Designing a minibinder against a DUF4160 domain protein

The surface covered by the binder is a stretch of beta sheet, with aromatic and aliphatic side chains in the middle, an exposed strand along one edge, and lysine-rich loops and the N-terminus around the rim. It belongs to a DUF4160 domain-containing protein from the Bacteroidota/Chlorobiota group. The 92-residue binder meets it mainly with its first helix, its third strand and the nearby loops. All structures and binding effects here are model predictions, not experimental findings.

The target sequence, which may be one domain of the protein: MPKLLIIGKFVFTIFSADIEEKRRHVHIISKKGRKYIVAKIWLEPNIEVEKTGNFSKEEINTILKLIEENSVIINEQLDLFYKGEKVKSIKLK

The starting binder: GSYVTVDISRDGNSFNIKVYFYNAEEPVDEDIVAITAFRAVTMISKALGKPADDMEVELDPVEIKEKYKVYNMKFSLGGEDFTARMELFKLN

Each mutant is made from the best design so far, called the parent, and compared with it. Changes are always in the binder.

What happens with F38G, which removes a helix side chain lying against the target's Phe15, Ile29, Tyr36, Ile37 and Val38? The mutant ranks far worse. Glycine only grazes Phe15, and although a few contacts form elsewhere, the binder also loses its hydrogen bond from Glu30 to the target's Tyr36. The likely cost is an unfilled hydrophobic patch, perhaps compounded by glycine's tendency to loosen a helix.

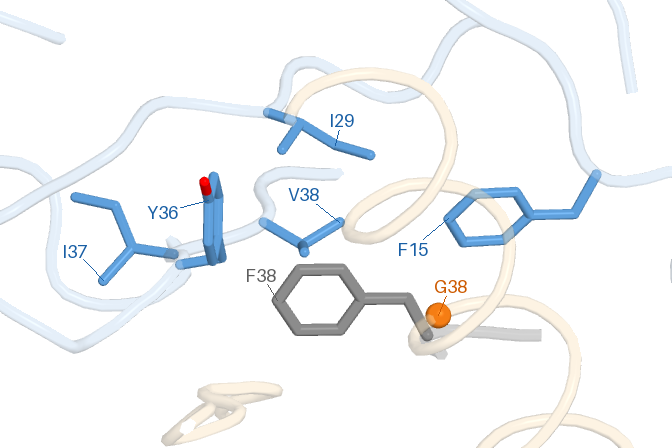
F38G beside target Phe15, Ile29, Tyr36, Ile37 and Val38, with the old side chain gray, the new one orange and the target's residues blue. Each close-up shows one of several predicted models, with close polar atoms joined by dashes; the description keeps to bonds found in a majority of the models.

Does A52Q matter, at a loop position that only brushes the target's Lys51? The ranking is about the same, and the parent stays. Gln52 makes a hydrogen bond to Lys51 involving the backbone, while other contacts shift slightly. An exposed hydrogen bond may add little because water offers much the same.

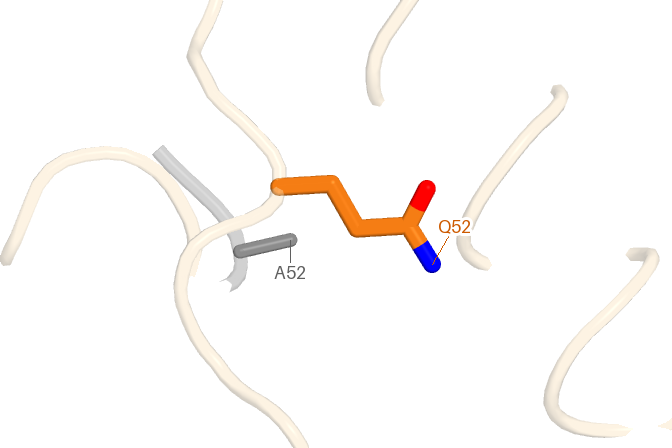
A52Q, with no target residue near enough to be drawn.

How about T42L, where the helix's threonine is just within reach of the target's Phe15? This mutant is more likely to bind, by the model, and becomes the parent. Leucine rests against the Phe15 ring. Its longer, nonpolar side chain probably extends the hydrophobic contact made by the binder's Phe38 one turn away, and leucine also suits a helix better than threonine does.

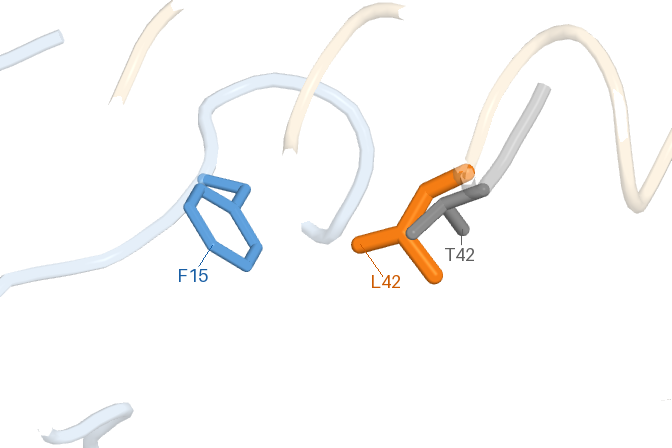
T42L beside target Phe15.

The binder's Ala34 sits against the target's Tyr36, so what does a ring in its place, A34Y, do? It ranks far worse. The model cannot place this mutant on the target with confidence, so there are no new contacts to trust. A plausible reading is that a bulky, rigid ring does not fit between helix and sheet here.

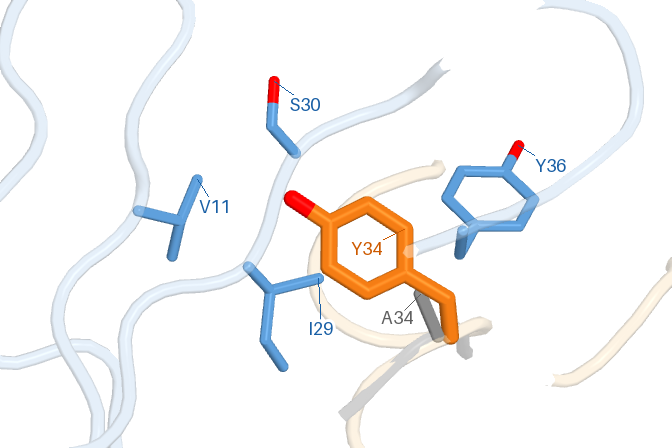
A34Y among target Val11, Ile29, Ser30 and Tyr36.

What of S2L, at a residue near the binder's N-terminus with no consistent target contact? The ranking hardly moves. Leucine finds no lasting partner either, so its added nonpolar surface apparently goes unused.

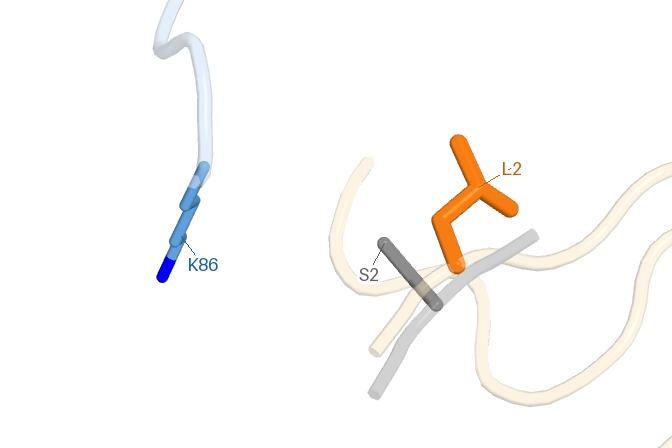
S2L with target Lys86.

Val57, on the binder's third strand, pairs backbone to backbone with the target's Tyr36. How does V57E fare? By the model, it is far less likely to bind. The backbone hydrogen bond survives, but the neighboring binder residue Glu56 slips away from the target's Ile37 and Asn54. These contacts explain only part of so large a drop. Valine favors strands, and a charged replacement may unsettle this one or its fit against the rest of the binder.

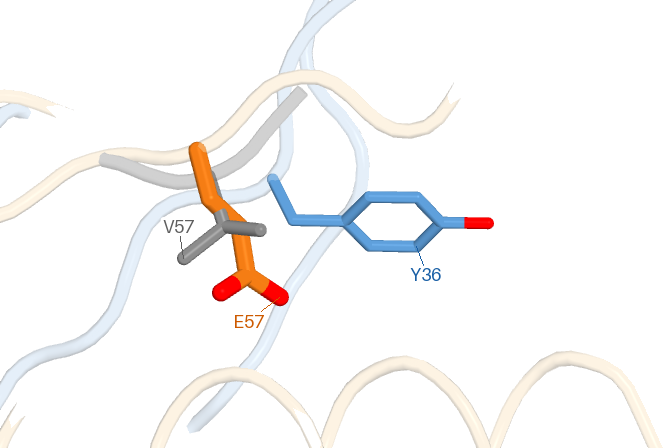
V57E beside target Tyr36.

What follows from D29E, which lengthens a loop residue that forms a salt bridge with the target's Lys3? The mutant ranks worse. Glutamate carries the same charge but holds no regular contact with the target. The bridge seems to depend on the position of the carboxylate as well as its charge.

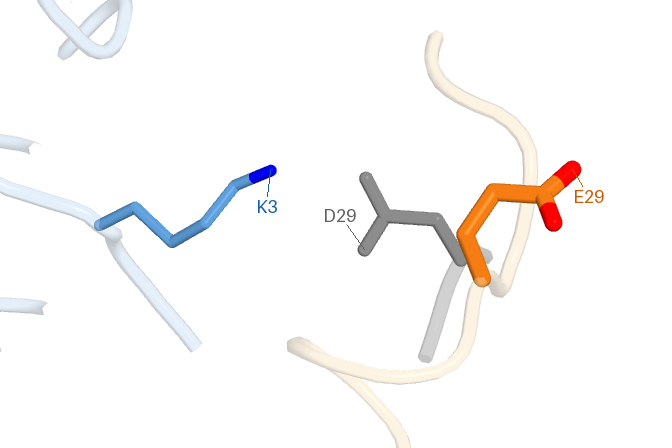
D29E beside target Lys3.

And F38W, a larger ring for the phenylalanine that spans the target's Phe15, Ile29 and Tyr36 to Val38? It ranks far worse. Tryptophan keeps Phe15 and Val38 but loses Ile29, Tyr36 and Ile37, and the binder's Arg39 no longer hydrogen bonds to the target's Ser16. New contacts in and before the third strand do not compensate. The larger ring probably cannot settle into the same space, so this site appears to select for shape.

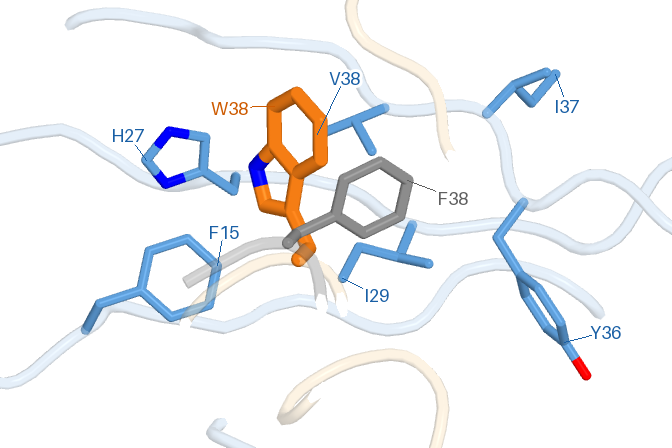
F38W among target Phe15, His27, Ile29, Tyr36, Ile37 and Val38.

The helix's Ile35 touches the target's Met1, Lys3, Thr13, Phe15 and Ile29. What is the effect of I35Q? The model finds this mutant much less likely to bind. Glutamine hydrogen bonds to Thr13 and stays against Ile29, but gives up Met1, Lys3 and Phe15. The new bond probably cannot pay for the lost nonpolar contact and for an amide in greasy surroundings.

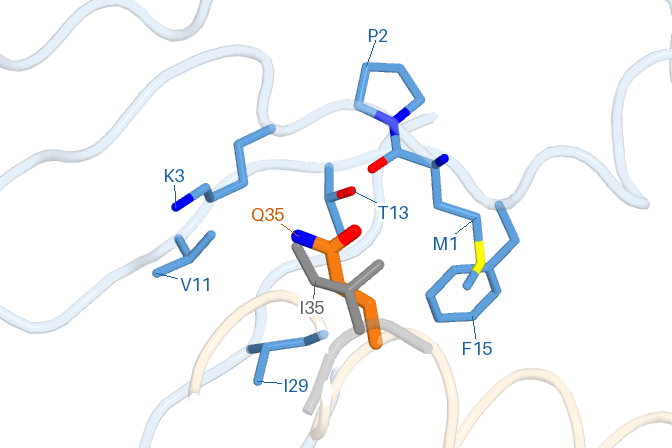
I35Q among target Met1, Lys3, Thr13, Phe15 and Ile29.

What about I35V, which shortens that same isoleucine by one carbon? It ranks worse, though the drop is smaller than with glutamine. Valine keeps the target's Met1, Thr13, Phe15 and Ile29 but no longer reaches Lys3. Together, these mutants suggest that the position needs both nonpolar character and enough volume.

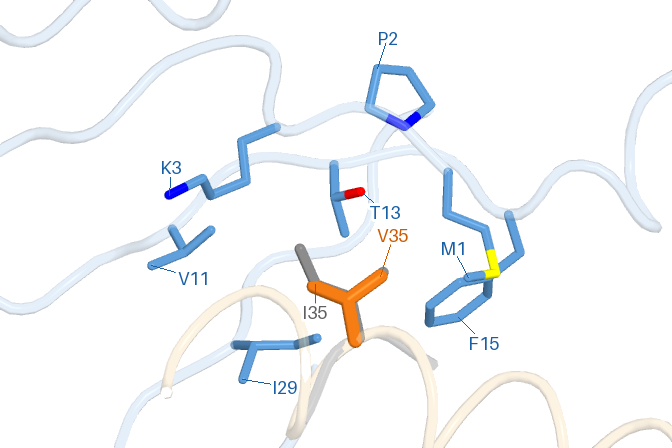
I35V among target Met1, Lys3, Thr13, Phe15 and Ile29.

Arg39 in the helix lies against the target's Met1 and hydrogen bonds to its Ser16. Where does reversing the charge with R39D lead? The mutant ranks better and is the new parent, carrying T42L/R39D. Aspartate keeps both partners, adds Phe15, and hydrogen bonds to the backbone of Ser16 and Ala17. The binder's Leu42 and Lys46 now reach Ala17 too, and its Val4 meets Met1. A short carboxylate is well suited to accepting bonds from a loop's backbone amides, and it probably lets the helix sit closer to this loop.

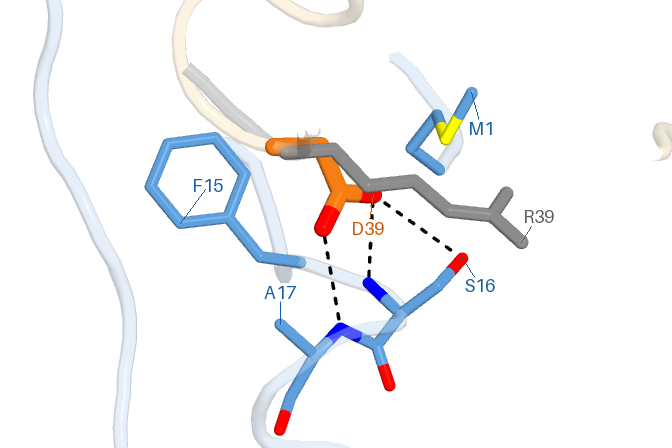
R39D beside target Met1, Phe15, Ser16 and Ala17.

Does anything come of I32V, at a helix residue resting on the target's Lys3? The mutant ranks level with the parent, which is kept. Valine only skims Lys3, and the binder's Asp31 loses its salt bridge to that lysine. These rim contacts seem to contribute little, perhaps because the binder's Asp29 still pairs with Lys3.

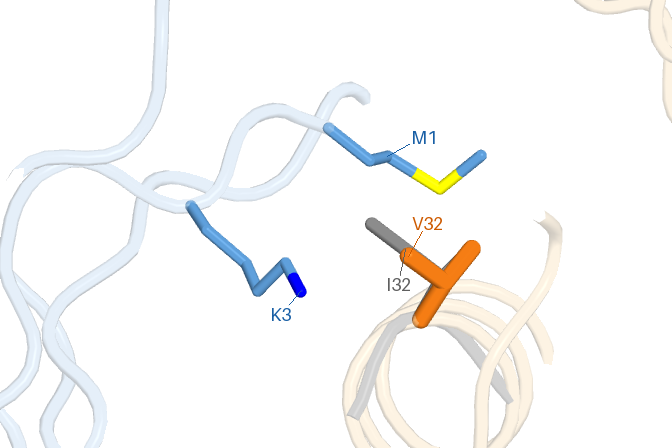
I32V beside target Met1 and Lys3.

How does A34Q do, replacing the alanine next to the target's Tyr36? It is about as likely to bind as the parent, by the model. Glutamine lies against Tyr36 and hydrogen bonds to it, while the binder's Ile35 picks up the target's Val11. A flexible side chain can apparently find room where tyrosine could not, though with no clear gain.

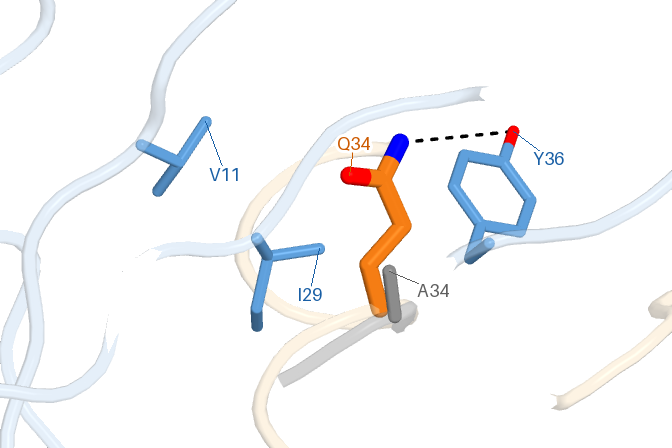
A34Q among target Val11, Ile29 and Tyr36.

Asp31 in the helix touches the target's Val11 and Lys3, forming a salt bridge with the lysine. What does D31E bring? The ranking is essentially unchanged. Glutamate stays against both residues without the bridge. As with I32V, this bridge looks dispensable, unlike the one from the binder's Asp29.

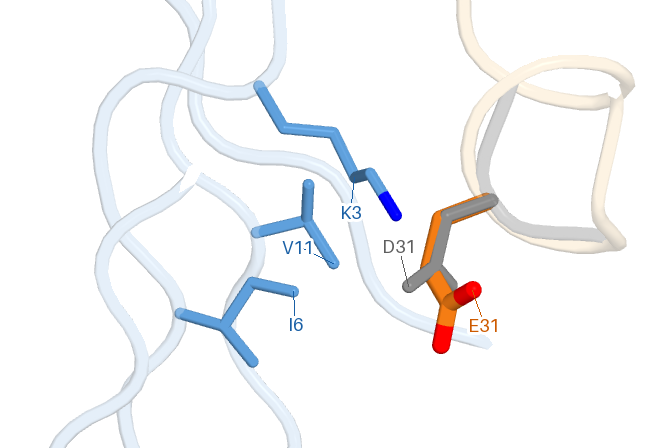
D31E beside target Lys3, Ile6 and Val11.

What results from D39A, where the aspartate touches the target's Met1 and Phe15 and hydrogen bonds to Ser16 and Ala17? This mutant ranks worse. Alanine retains only Met1. The binder's Leu42 also leaves Ala17, and its Lys46 loses a salt bridge with the target's Asp18. This suggests that aspartate's own bonds matter, and that R39D does more than remove a long, positive side chain.

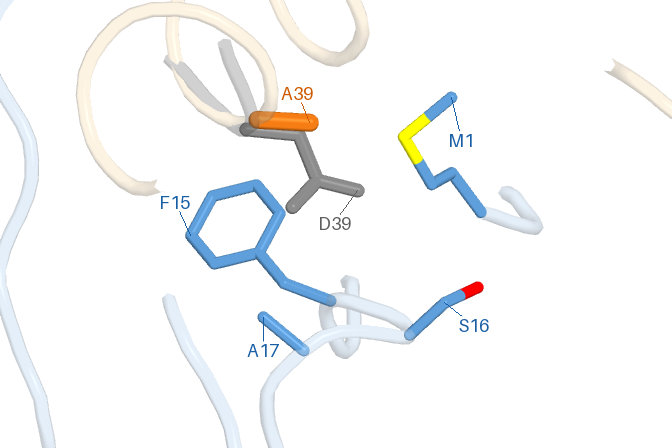
D39A beside target Met1, Phe15, Ser16 and Ala17.

In the current parent, the binder's Glu30 makes only glancing contact with the target's Tyr36. Does E30L make a difference? The ranking shows no real shift. Leucine is just as marginal against Tyr36, so the position is probably too peripheral for its chemistry to count for much.

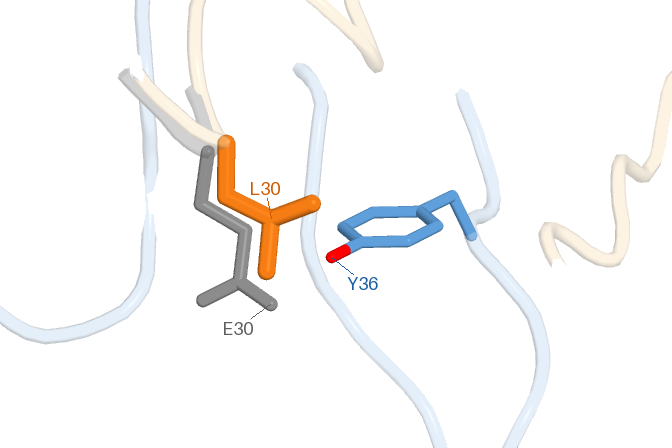
E30L beside target Tyr36.

What happens with D54G, in a binder loop that just brushes the target's Gly53 and Asn54? The mutant ranks about the same. Glycine makes a backbone hydrogen bond to Asn54, but any benefit may be offset by a more flexible loop.

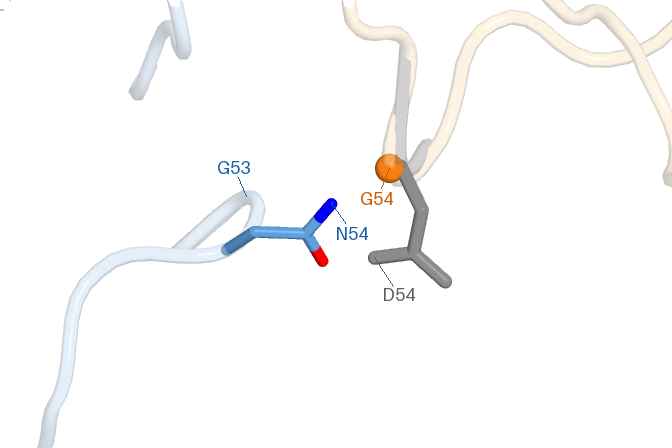
D54G beside target Gly53 and Asn54.

And M55I, which puts a branched side chain where the binder's methionine leans on the target's Val38? By the model, it is neither more nor less likely to bind. Isoleucine makes only light contact with Tyr36, Ile37 and Val38, while the binder's Asp54 moves against the target's Gly53. Close contact from this side chain does not appear essential.

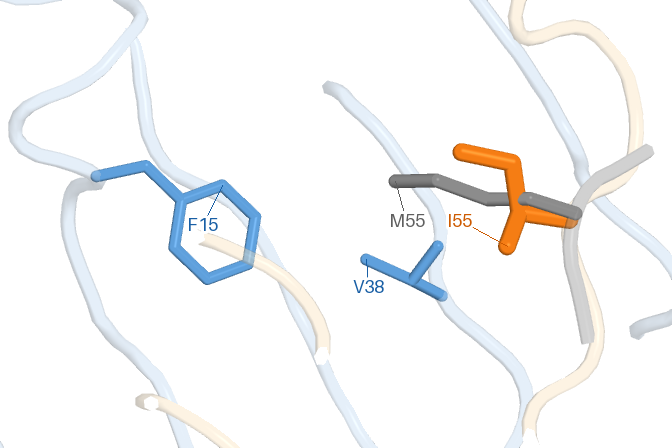
M55I beside target Phe15 and Val38.

How does F38D fare, with an acid replacing the ring that covers the target's Phe15, Ile29 and Tyr36 to Val38? It ranks far worse. Aspartate still touches Phe15, Ile29 and Val38 but loses Tyr36 and Ile37, and a new contact between the binder's Met43 and the target's Ala17 does not make up for it. The acid that suits the polar loop at position 39 here faces nonpolar side chains, where shedding its water is probably costly.

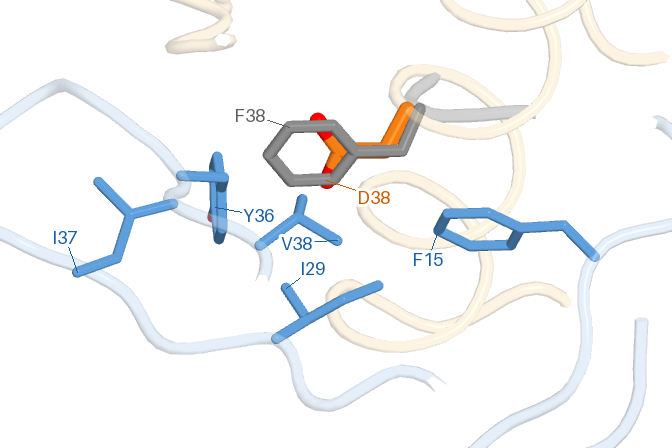
F38D among target Phe15, Ile29, Tyr36, Ile37 and Val38.

The best design overall is T42L/R39D. It ranks far better than the start, and its interface is predicted with confidence.

Its sequence: GSYVTVDISRDGNSFNIKVYFYNAEEPVDEDIVAITAFDAVLMISKALGKPADDMEVELDPVEIKEKYKVYNMKFSLGGEDFTARMELFKLN

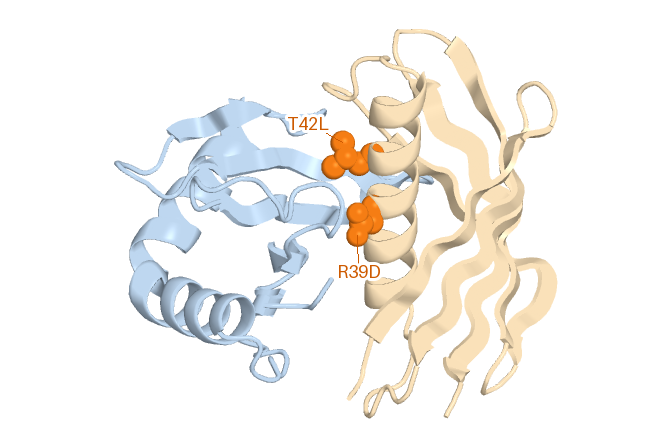
The final complex, with the target pale blue, the binder pale orange and the side chains that differ from the start shown as orange spheres.

For this target, the predictions favor a helix that fits the hydrophobic patch around the target's Phe15, Ile29 and Val38 closely. On the binder, that means phenylalanine at 38, isoleucine at 35 and leucine at 42. They also favor aspartate at 39 to hydrogen bond with the target's Ser16 and Ala17, aspartate at 29 to meet its Lys3, and valine at 57 in the strand that pairs with its Tyr36.

The predictions disfavor emptying, enlarging or charging position 38, shrinking 35 or making it polar, and placing a bulky ring at 34, where alanine or glutamine will do. Glutamate at 29 or 57 and alanine at 39 are also best avoided. Binder positions 2, 30, 31, 32, 52, 54 and 55 tolerate the changes tried but gain nothing clear from them, so an extra hydrogen bond or nonpolar group at the rim is not in itself expected to improve binding.